# Reshaping a minibinder for a Ruminococcus rhodanese-like protein

The starting design is a helical, 93-residue minibinder set against a rhodanese-like domain-containing protein from Ruminococcus.

Target: MSELEMISAKMLDAYRKRNDTLLIDLRSAEEYFRYHIPGARHIDYEDTEALFGLPKNKEIILYCERGASSMARAKEMAKSGYNVKSMIGGIHAYRADASH

Starting design: MKEAKKILKEIIKYSTKSLKALDVYLDILDMLMNPDKYSKEAFEKEMKIYRKYVKDEKLFKKYEKLVKKALEDEKLRKEVIEISMDSLKKKMQ

Backbone model:
């Protein structure tokens, strides 16, 4: 039931516009402030206290640069009962889309 | 199909050994999901990097051949994507 879920970068815009969704950028603060996906909140990958403090009644979408670290954290959070997804290809894939 | 499934299930163990290996694997998966977005040069670059993480050369060559075919064949590509995502989910459990 609490399985790792993944989405493509193409799907992200539909998800991030929903009111019941939290979009989380796991990259460094420096990377986040240079550029981030519209609506993303910053929580550093290492800040597990902040991540596990997020509400379980919201859909959480994690991204990082290319997707590996967000996938690792999404796996851990899903095991703890969070409704969480990781974006394949990270912000790199998102920015490669011609519409972004 | 059975051969493609075996290749994809076997390669995953190399992709999850490190965050760097997984990043490259996810880049390749993104390229399969968006074949018109990336150049052949971008694909070859990622495959060259990924080869460094797959020590079984015979398996790597089979995987590379499969992905190249999938980039040209929409039906095969959809199947490769589905199996790849399922294998990741099971391995990352």
């Amino acid at each position: 039931m609490s399985e790792l879920e993944m989405i493509s970068a193409k799907m992200l815009d539909a998800y991030r516009k929903r009111n019941d969704t939290l979009l989380i950028d796991l990259r460094s603060a420096e990377e986040y402030f240079r550029y981030h996906i519209p609506g993303a909140r910053h929580i550093d990958y290492e800040d597990t206290e902040a991540l596990f403090g997020l509400p379980k009644n919201k859909e959480i979408i994690l991204y990082c640069e290319r997707g590996a670290s967000s996938m690792a954290r999404a796996k851990e959070m899903a095991k703890s009962g969070y409704n969480v997804k990781s974006m394949i290809g990270g912000i790199h894939a998102y920015r490669a889309d011609a519409s972004h | 199909m059975k051969e493609a499934k075996k290749i994809l299930k076997e390669i995953i163990k190399y992709s999850t050994k490190s965050l760097k290996a997984l990043d490259v694997y996810l880049d390749i998966l993104d390229m399969l999901m968006n074949p018109d977005k990336y150049s052949k040069e971008a694909f070859e670059k990622e495959m060259k990097i990924y080869r460094k993480y797959v020590k079984d050369e015979k398996l790597f060559k089979k995987y590379e051949k499969l992905v190249k075919k999938a980039l040209e064949d929409e039906k095969l590509r959809k199947e490769v994507i589905e199996i790849s995502m399922d294998s990741l989910k099971k391995k990352m459990q």

The binder's second helix lays Leu19, Leu22 and Leu26 along the target surface around Ala68 and Met71, while its Asp23 and Asp27 meet target Arg66. Further along, binder Leu29 and Met33 touch target Ile88, and the following loop reaches target Ala93 and Ala96. The binder's fifth helix covers target Leu4, Met6 and Met71 with Met85, Leu88 and Met92.

All structures and outcomes here are computed predictions, untested by experiment. Each trial makes its replacements in the binder and is compared with the best design so far.

## Trial 1

Q: What does Asp23Phe do in the second helix?

A: Predicted binding is greatly reduced, and the replacement is dropped. Asp23 rests against target Arg66 and Ala68 and hydrogen-bonds to the Ala68 backbone. With phenylalanine, no reliable complex emerges. The ring cannot make that bond and is probably too large for the spot.

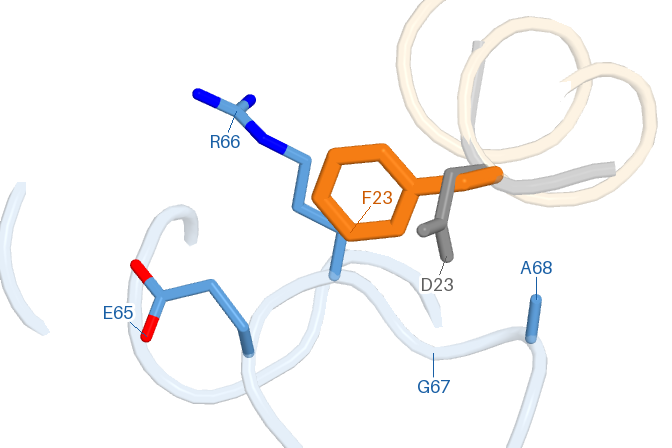
Asp23Phe is laid onto the earlier pose near target Arg66 and Ala68, with the old side chain gray, the new one orange and target residues blue. Dashes in these pictures mark polar contacts in a single prediction; a bond that most other predictions lack is treated as absent in the text.

## Trial 2

Q: How does Asn34Arg fare in the loop after that helix?

A: Predicted binding is essentially unchanged, so Asn34 stays. Asparagine only grazes target Lys10, whereas arginine reaches target Ala93 and hydrogen-bonds to its backbone. Binder Lys37 gives up its own bond there and its contact with target Ala96, pairing with target Asp97 instead. The gains and losses may simply cancel.

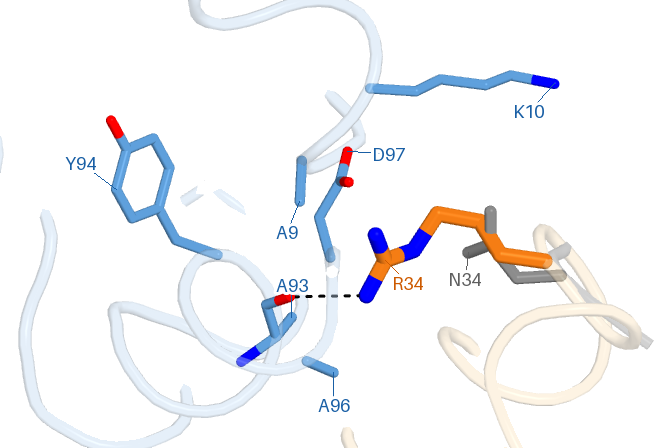
Asn34Arg is shown with target Lys10, Ala93, Ala96 and Asp97.

## Trial 3

Q: What happens with Asp30Tyr/Lys37Arg?

A: The pair greatly reduces predicted binding and is discarded. Beforehand, Asp30 brushes target Ile88 and Ala93, while Lys37 bonds to the Ala93 backbone and touches target Ala96. The variant has no dependable placement. Both side chains grow, so crowding is plausible, but neither can be singled out.

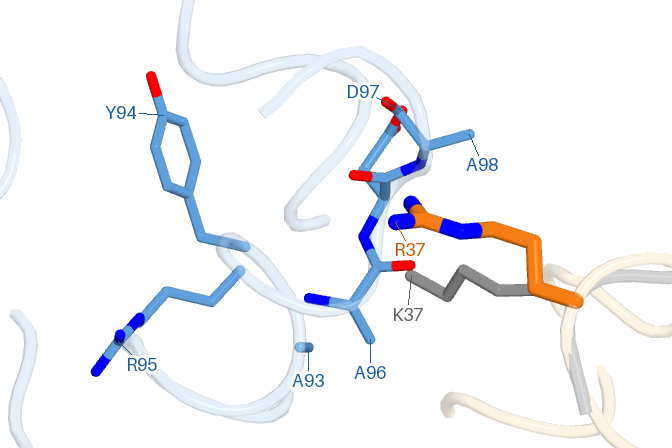
Lys37Arg is laid onto the earlier pose beside target Ala93, Ala96 and Asp97.

## Trial 4

Q: Where does Asp27Ser/Met33Leu take the design?

A: Predicted binding is improved, and both replacements carry forward. Ser27 hydrogen-bonds to target Arg66 where aspartate formed a salt bridge, and Glu46, in the binder's third helix, now pairs with that arginine. Leu33 keeps methionine's contact with target Ile88. Rearranged partners for the arginine or a less flexible side chain at 33 could each help, and this trial cannot separate them.

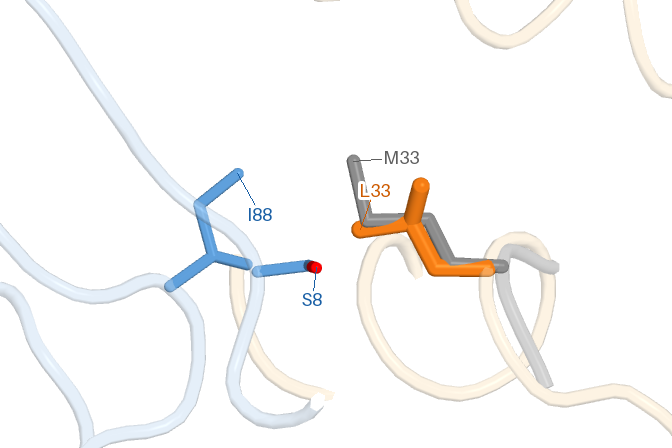
Met33Leu appears next to target Ser8 and Ile88.

## Trial 5

Q: What comes of Asp23Gly/Leu33Phe?

A: Predicted binding is reduced, and neither is kept. Gly23 loses the hydrogen bond to the target Ala68 backbone and scarcely reaches that residue or target Arg66. Phe33 touches target Ser8 as well as Ile88. The lost bond and glycine's tendency to loosen helices are reasonable suspects, though the phenylalanine may contribute too.

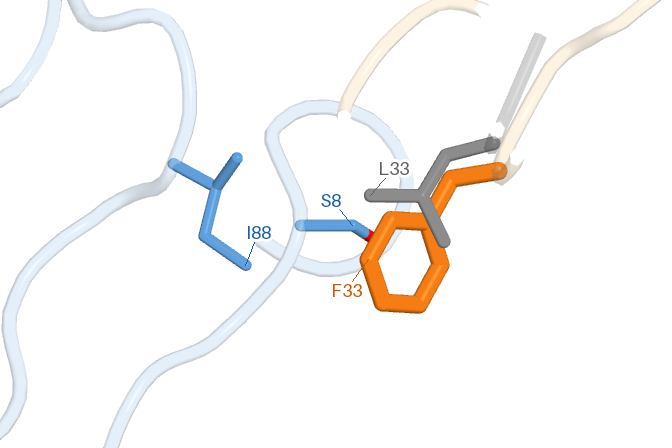
Leu33Phe is drawn with target Ser8 and Ile88.

## Trial 6

Q: How does the loop respond to Lys37Ser?

A: This replacement improves predicted binding and joins the best design so far. Lysine bonds to the target Ala93 backbone and lies against target Ala96 and Asp97, while serine only skims target Ala96, Asp97 and Ala98. The contacts do not explain the gain, although a long, flexible side chain may cost more to hold here than it returns.

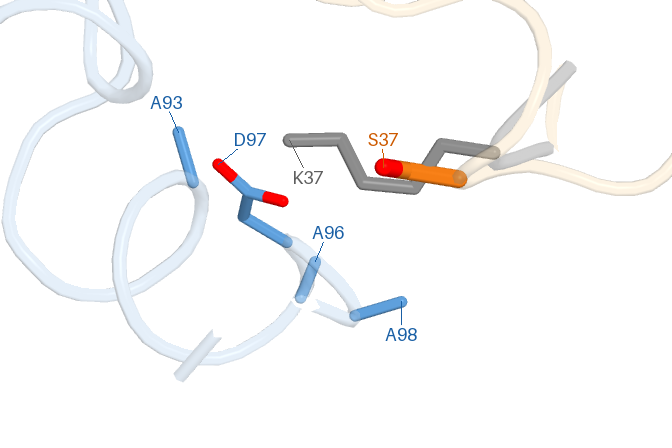
Lys37Ser is shown beside target Ala93, Ala96, Asp97 and Ala98.

## Trial 7

Q: What does Gln93Glu do at the binder's C-terminus?

A: It leaves predicted binding about the same and is not adopted. Glutamine makes glancing contact with target Lys75 and Lys79, and glutamate puts a negative charge near target Glu3. A mobile chain end can probably accommodate that repulsion.

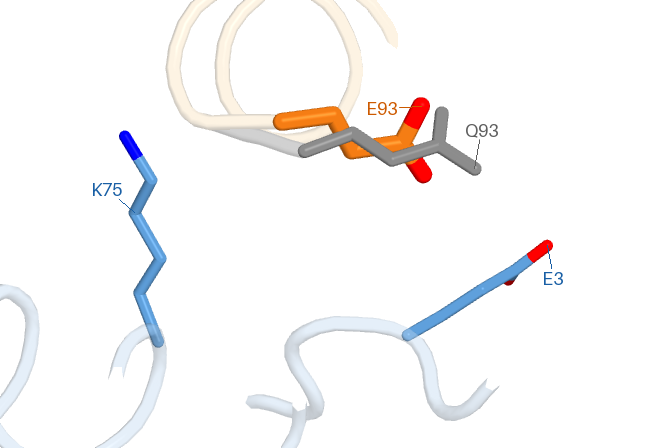
Gln93Glu appears with target Glu3 and Lys75.

## Trial 8

Q: What is the effect of Leu26His, midway along the second helix?

A: Predicted binding is sharply reduced, so Leu26 remains. Leucine fits against target Gly67 and Met71, and the histidine variant cannot be placed with confidence. Glycine's lack of a side chain allows a close approach, which likely suits leucine better than a rigid, polar ring.

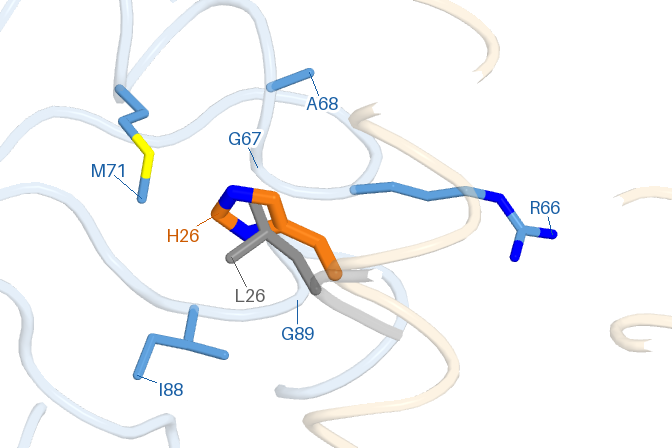
Leu26His is shown among target Gly67, Ala68, Met71 and Ile88.

## Trial 9

Q: How does Leu22Arg fare one turn earlier?

A: Predicted binding is reduced, and the leucine stays. Arginine retains leucine's contacts with target Ala68 and Met71 but brings a positive charge close to target Lys75. Repulsion and the cost of a charge on a nonpolar patch are likely causes.

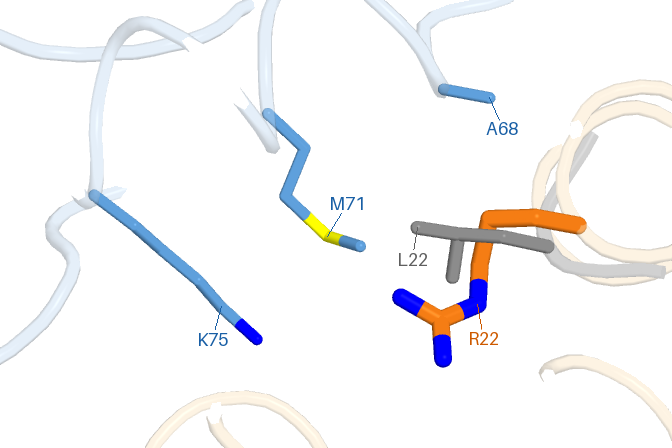
Leu22Arg is drawn with target Ala68, Met71 and Lys75.

## Trial 10

Q: What follows from Tyr38Thr in the loop?

A: The result is reduced predicted binding, so Tyr38 is retained. Tyrosine leans on target Ala96, while threonine keeps no consistent contact with the target. The shorter side chain apparently cannot span the gap.

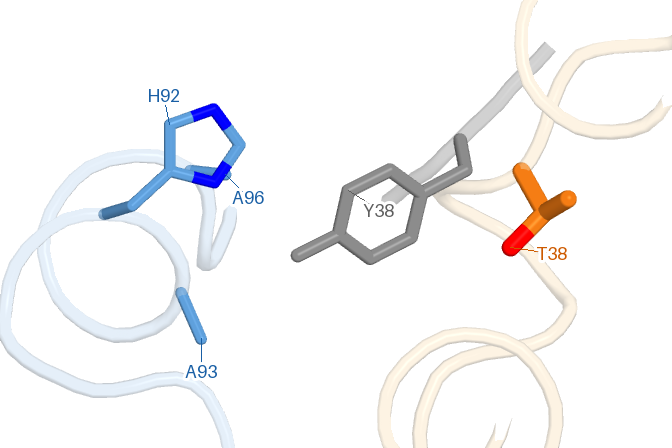
Tyr38Thr appears near target His92, Ala93 and Ala96.

## Trial 11

Q: What does Leu22Tyr do?

A: It greatly reduces predicted binding and is set aside. Leucine's fit against target Ala68 and Met71 gives way to a complex with no trustworthy arrangement. Together with the arginine result, this suggests that the site is sensitive to bulk and shape as well as charge.

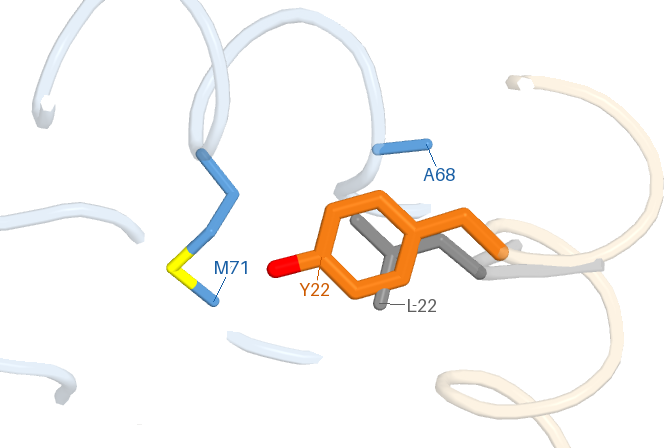
Leu22Tyr is shown with target Ala68 and Met71.

## Trial 12

Q: How does Leu19Ala affect the early part of the second helix?

A: Predicted binding is effectively unchanged, and Leu19 stays. Leucine sits against target Ala68, which alanine hardly reaches, and binder Asp23 also loses its packing there. The leucine's contact seems to contribute little.

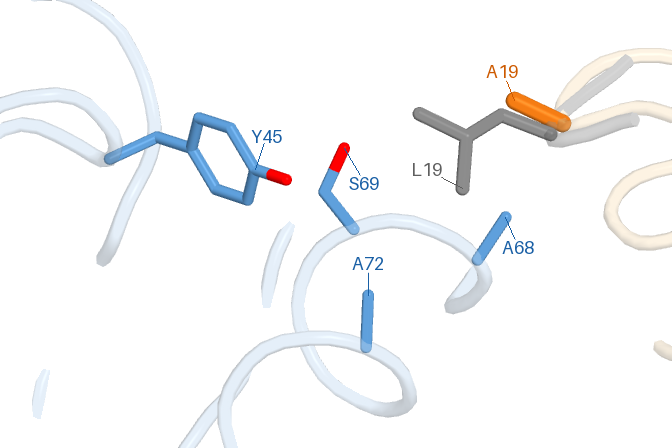
Leu19Ala is drawn near target Tyr45, Ala68, Ser69 and Ala72.

## Trial 13

Q: What happens with Leu88Gln in the fifth helix?

A: With glutamine, predicted binding is reduced, so the replacement is dropped. Both side chains touch target Met6 and Met71. The difference is probably chemical: an amide between methionines gives up water without finding good hydrogen-bond partners.

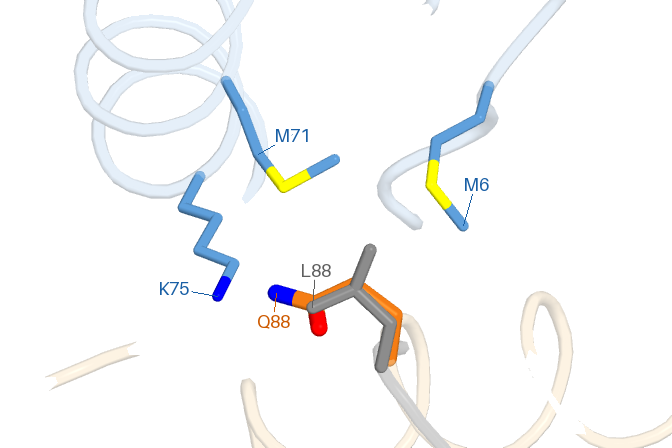
Leu88Gln appears beside target Met6, Met71 and Lys75.

## Trial 14

Q: What does Asp30Ala do in the second helix?

A: Predicted binding is improved, and this becomes the best design so far. Aspartate lies against target Ala93, while alanine lightly touches target Ile88, Gly89 and Ala93. Removing a charge from this nonpolar surface may help, as may alanine's preference for helices. A need for something small would also fit trial 3, although tyrosine was not tested alone.

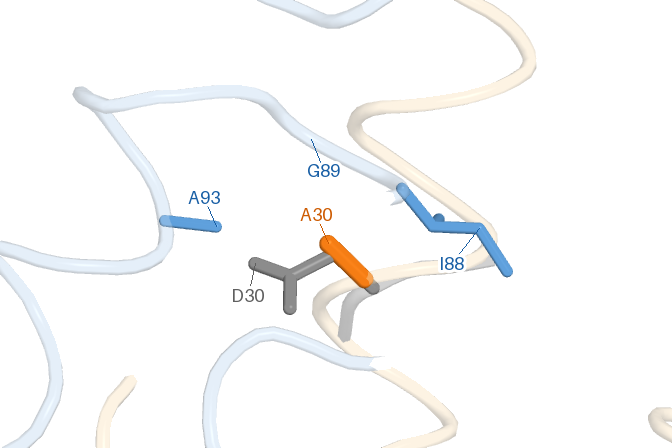
Asp30Ala is shown with target Ile88, Gly89 and Ala93.

## Trial 15

Q: How does Leu19Met compare?

A: Predicted binding is much the same, and the replacement is not kept. Methionine adds target Ser69 to leucine's contact with target Ala68, while binder Asn34 loses touch with target Lys10. With alanine also neutral, position 19 looks tolerant.

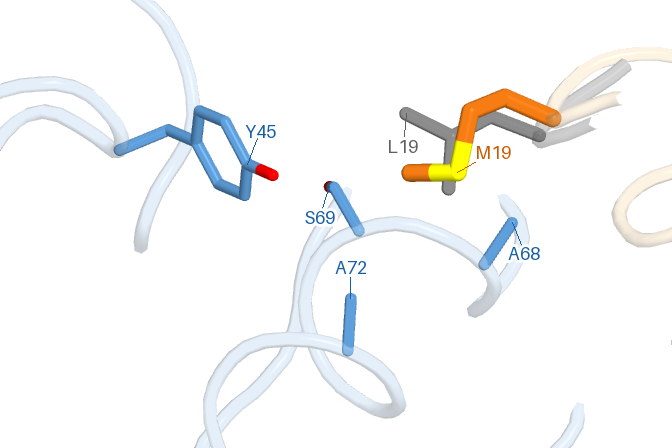
Leu19Met is drawn among target Tyr45, Ala68, Ser69 and Ala72.

## Trial 16

Q: What is the outcome of Leu22Ile/Glu46Lys?

A: Together they reduce predicted binding, and both are discarded. Ile22 touches target Met71 as well as Ala68, the leucine's partner in this design. Lys46 turns a salt bridge with target Arg66 into a meeting of like charges. Binder Ser27 also loses its bond to that arginine, and binder Leu26 and Met92 lose packing against target Met71 and Lys75, respectively. The charge reversal is a plausible cause, but isoleucine's different branching could matter too.

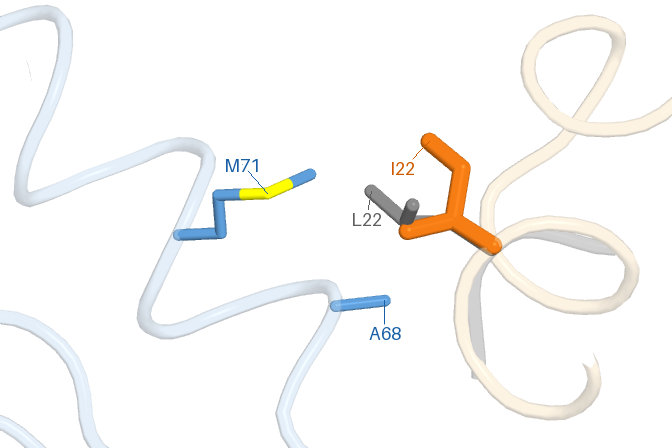
Leu22Ile appears with target Ala68 and Met71.

## Trial 17

Q: What does Ser27Val do?

A: It leaves predicted binding essentially unchanged, so Ser27 stays. Valine rests against target Arg66 where serine made a hydrogen bond, and binder Glu46 loses its salt bridge to the arginine. Nonpolar contact may compensate, and neither polar interaction appears indispensable.

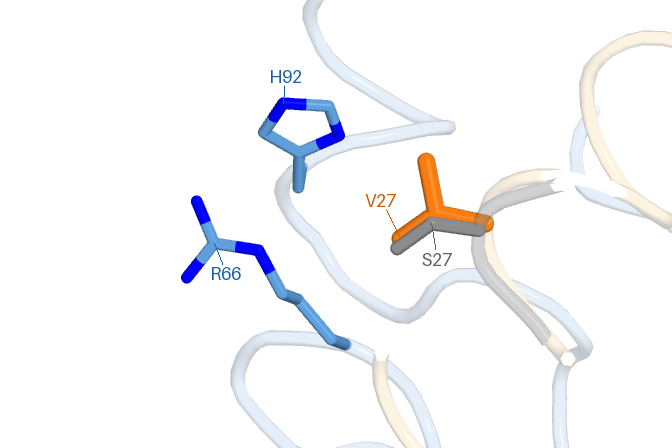
Ser27Val is shown near target Arg66 and His92.

## The resulting design

The best design overall comes from trial 14 and carries Asp27Ser/Asp30Ala/Met33Leu/Lys37Ser. Its predicted binding is greatly improved over the start, and its interface is modelled with confidence.

Final design: MKEAKKILKEIIKYSTKSLKALDVYLSILAMLLNPDSYSKEAFEKEMKIYRKYVKDEKLFKKYEKLVKKALEDEKLRKEVIEISMDSLKKKMQ

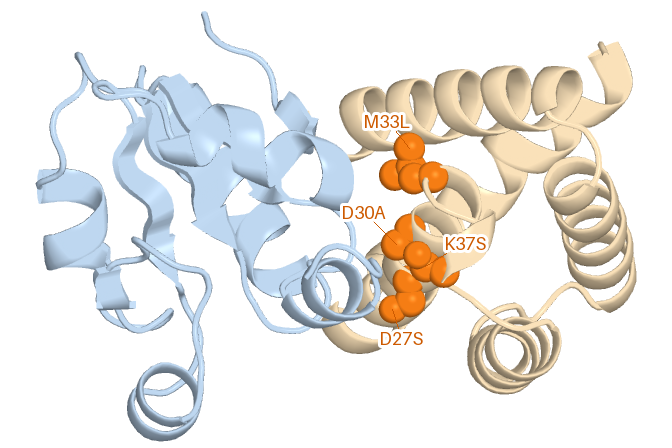
The final complex has the target in pale blue, the binder in pale orange and the side chains that differ from the start as orange spheres.

## What this target wants from a binder

The predictions favor leucines at binder positions 22, 26 and 88, covering the patch formed by target Met6, Gly67, Ala68 and Met71. The polar, charged or aromatic substitutes tried there all reduce predicted binding. Binder Leu29, Leu33, Met85 and Met92 extend the nonpolar cover toward target Ile88 and Leu4, though none was tested alone.

Near target Arg66, the predictions favor Asp23, with its hydrogen bond to the target Ala68 backbone, and either serine or valine at binder position 27. Binder Glu46 complements the arginine, but its salt bridge can be lost without evident cost. Positive charge facing target Arg66 or Lys75 looks best avoided, with the clearer evidence at Lys75.

Around target Ala93 and Ala96, the predictions favor small side chains, alanine at binder position 30 and serine at 37, with Tyr38 supplying reach. Binder positions 19, 34 and 93 tolerate the replacements tried. What the predictions most strongly disfavor is a ring where the second helix runs close to target Gly67 and Ala68, at binder positions 22, 23 and 26.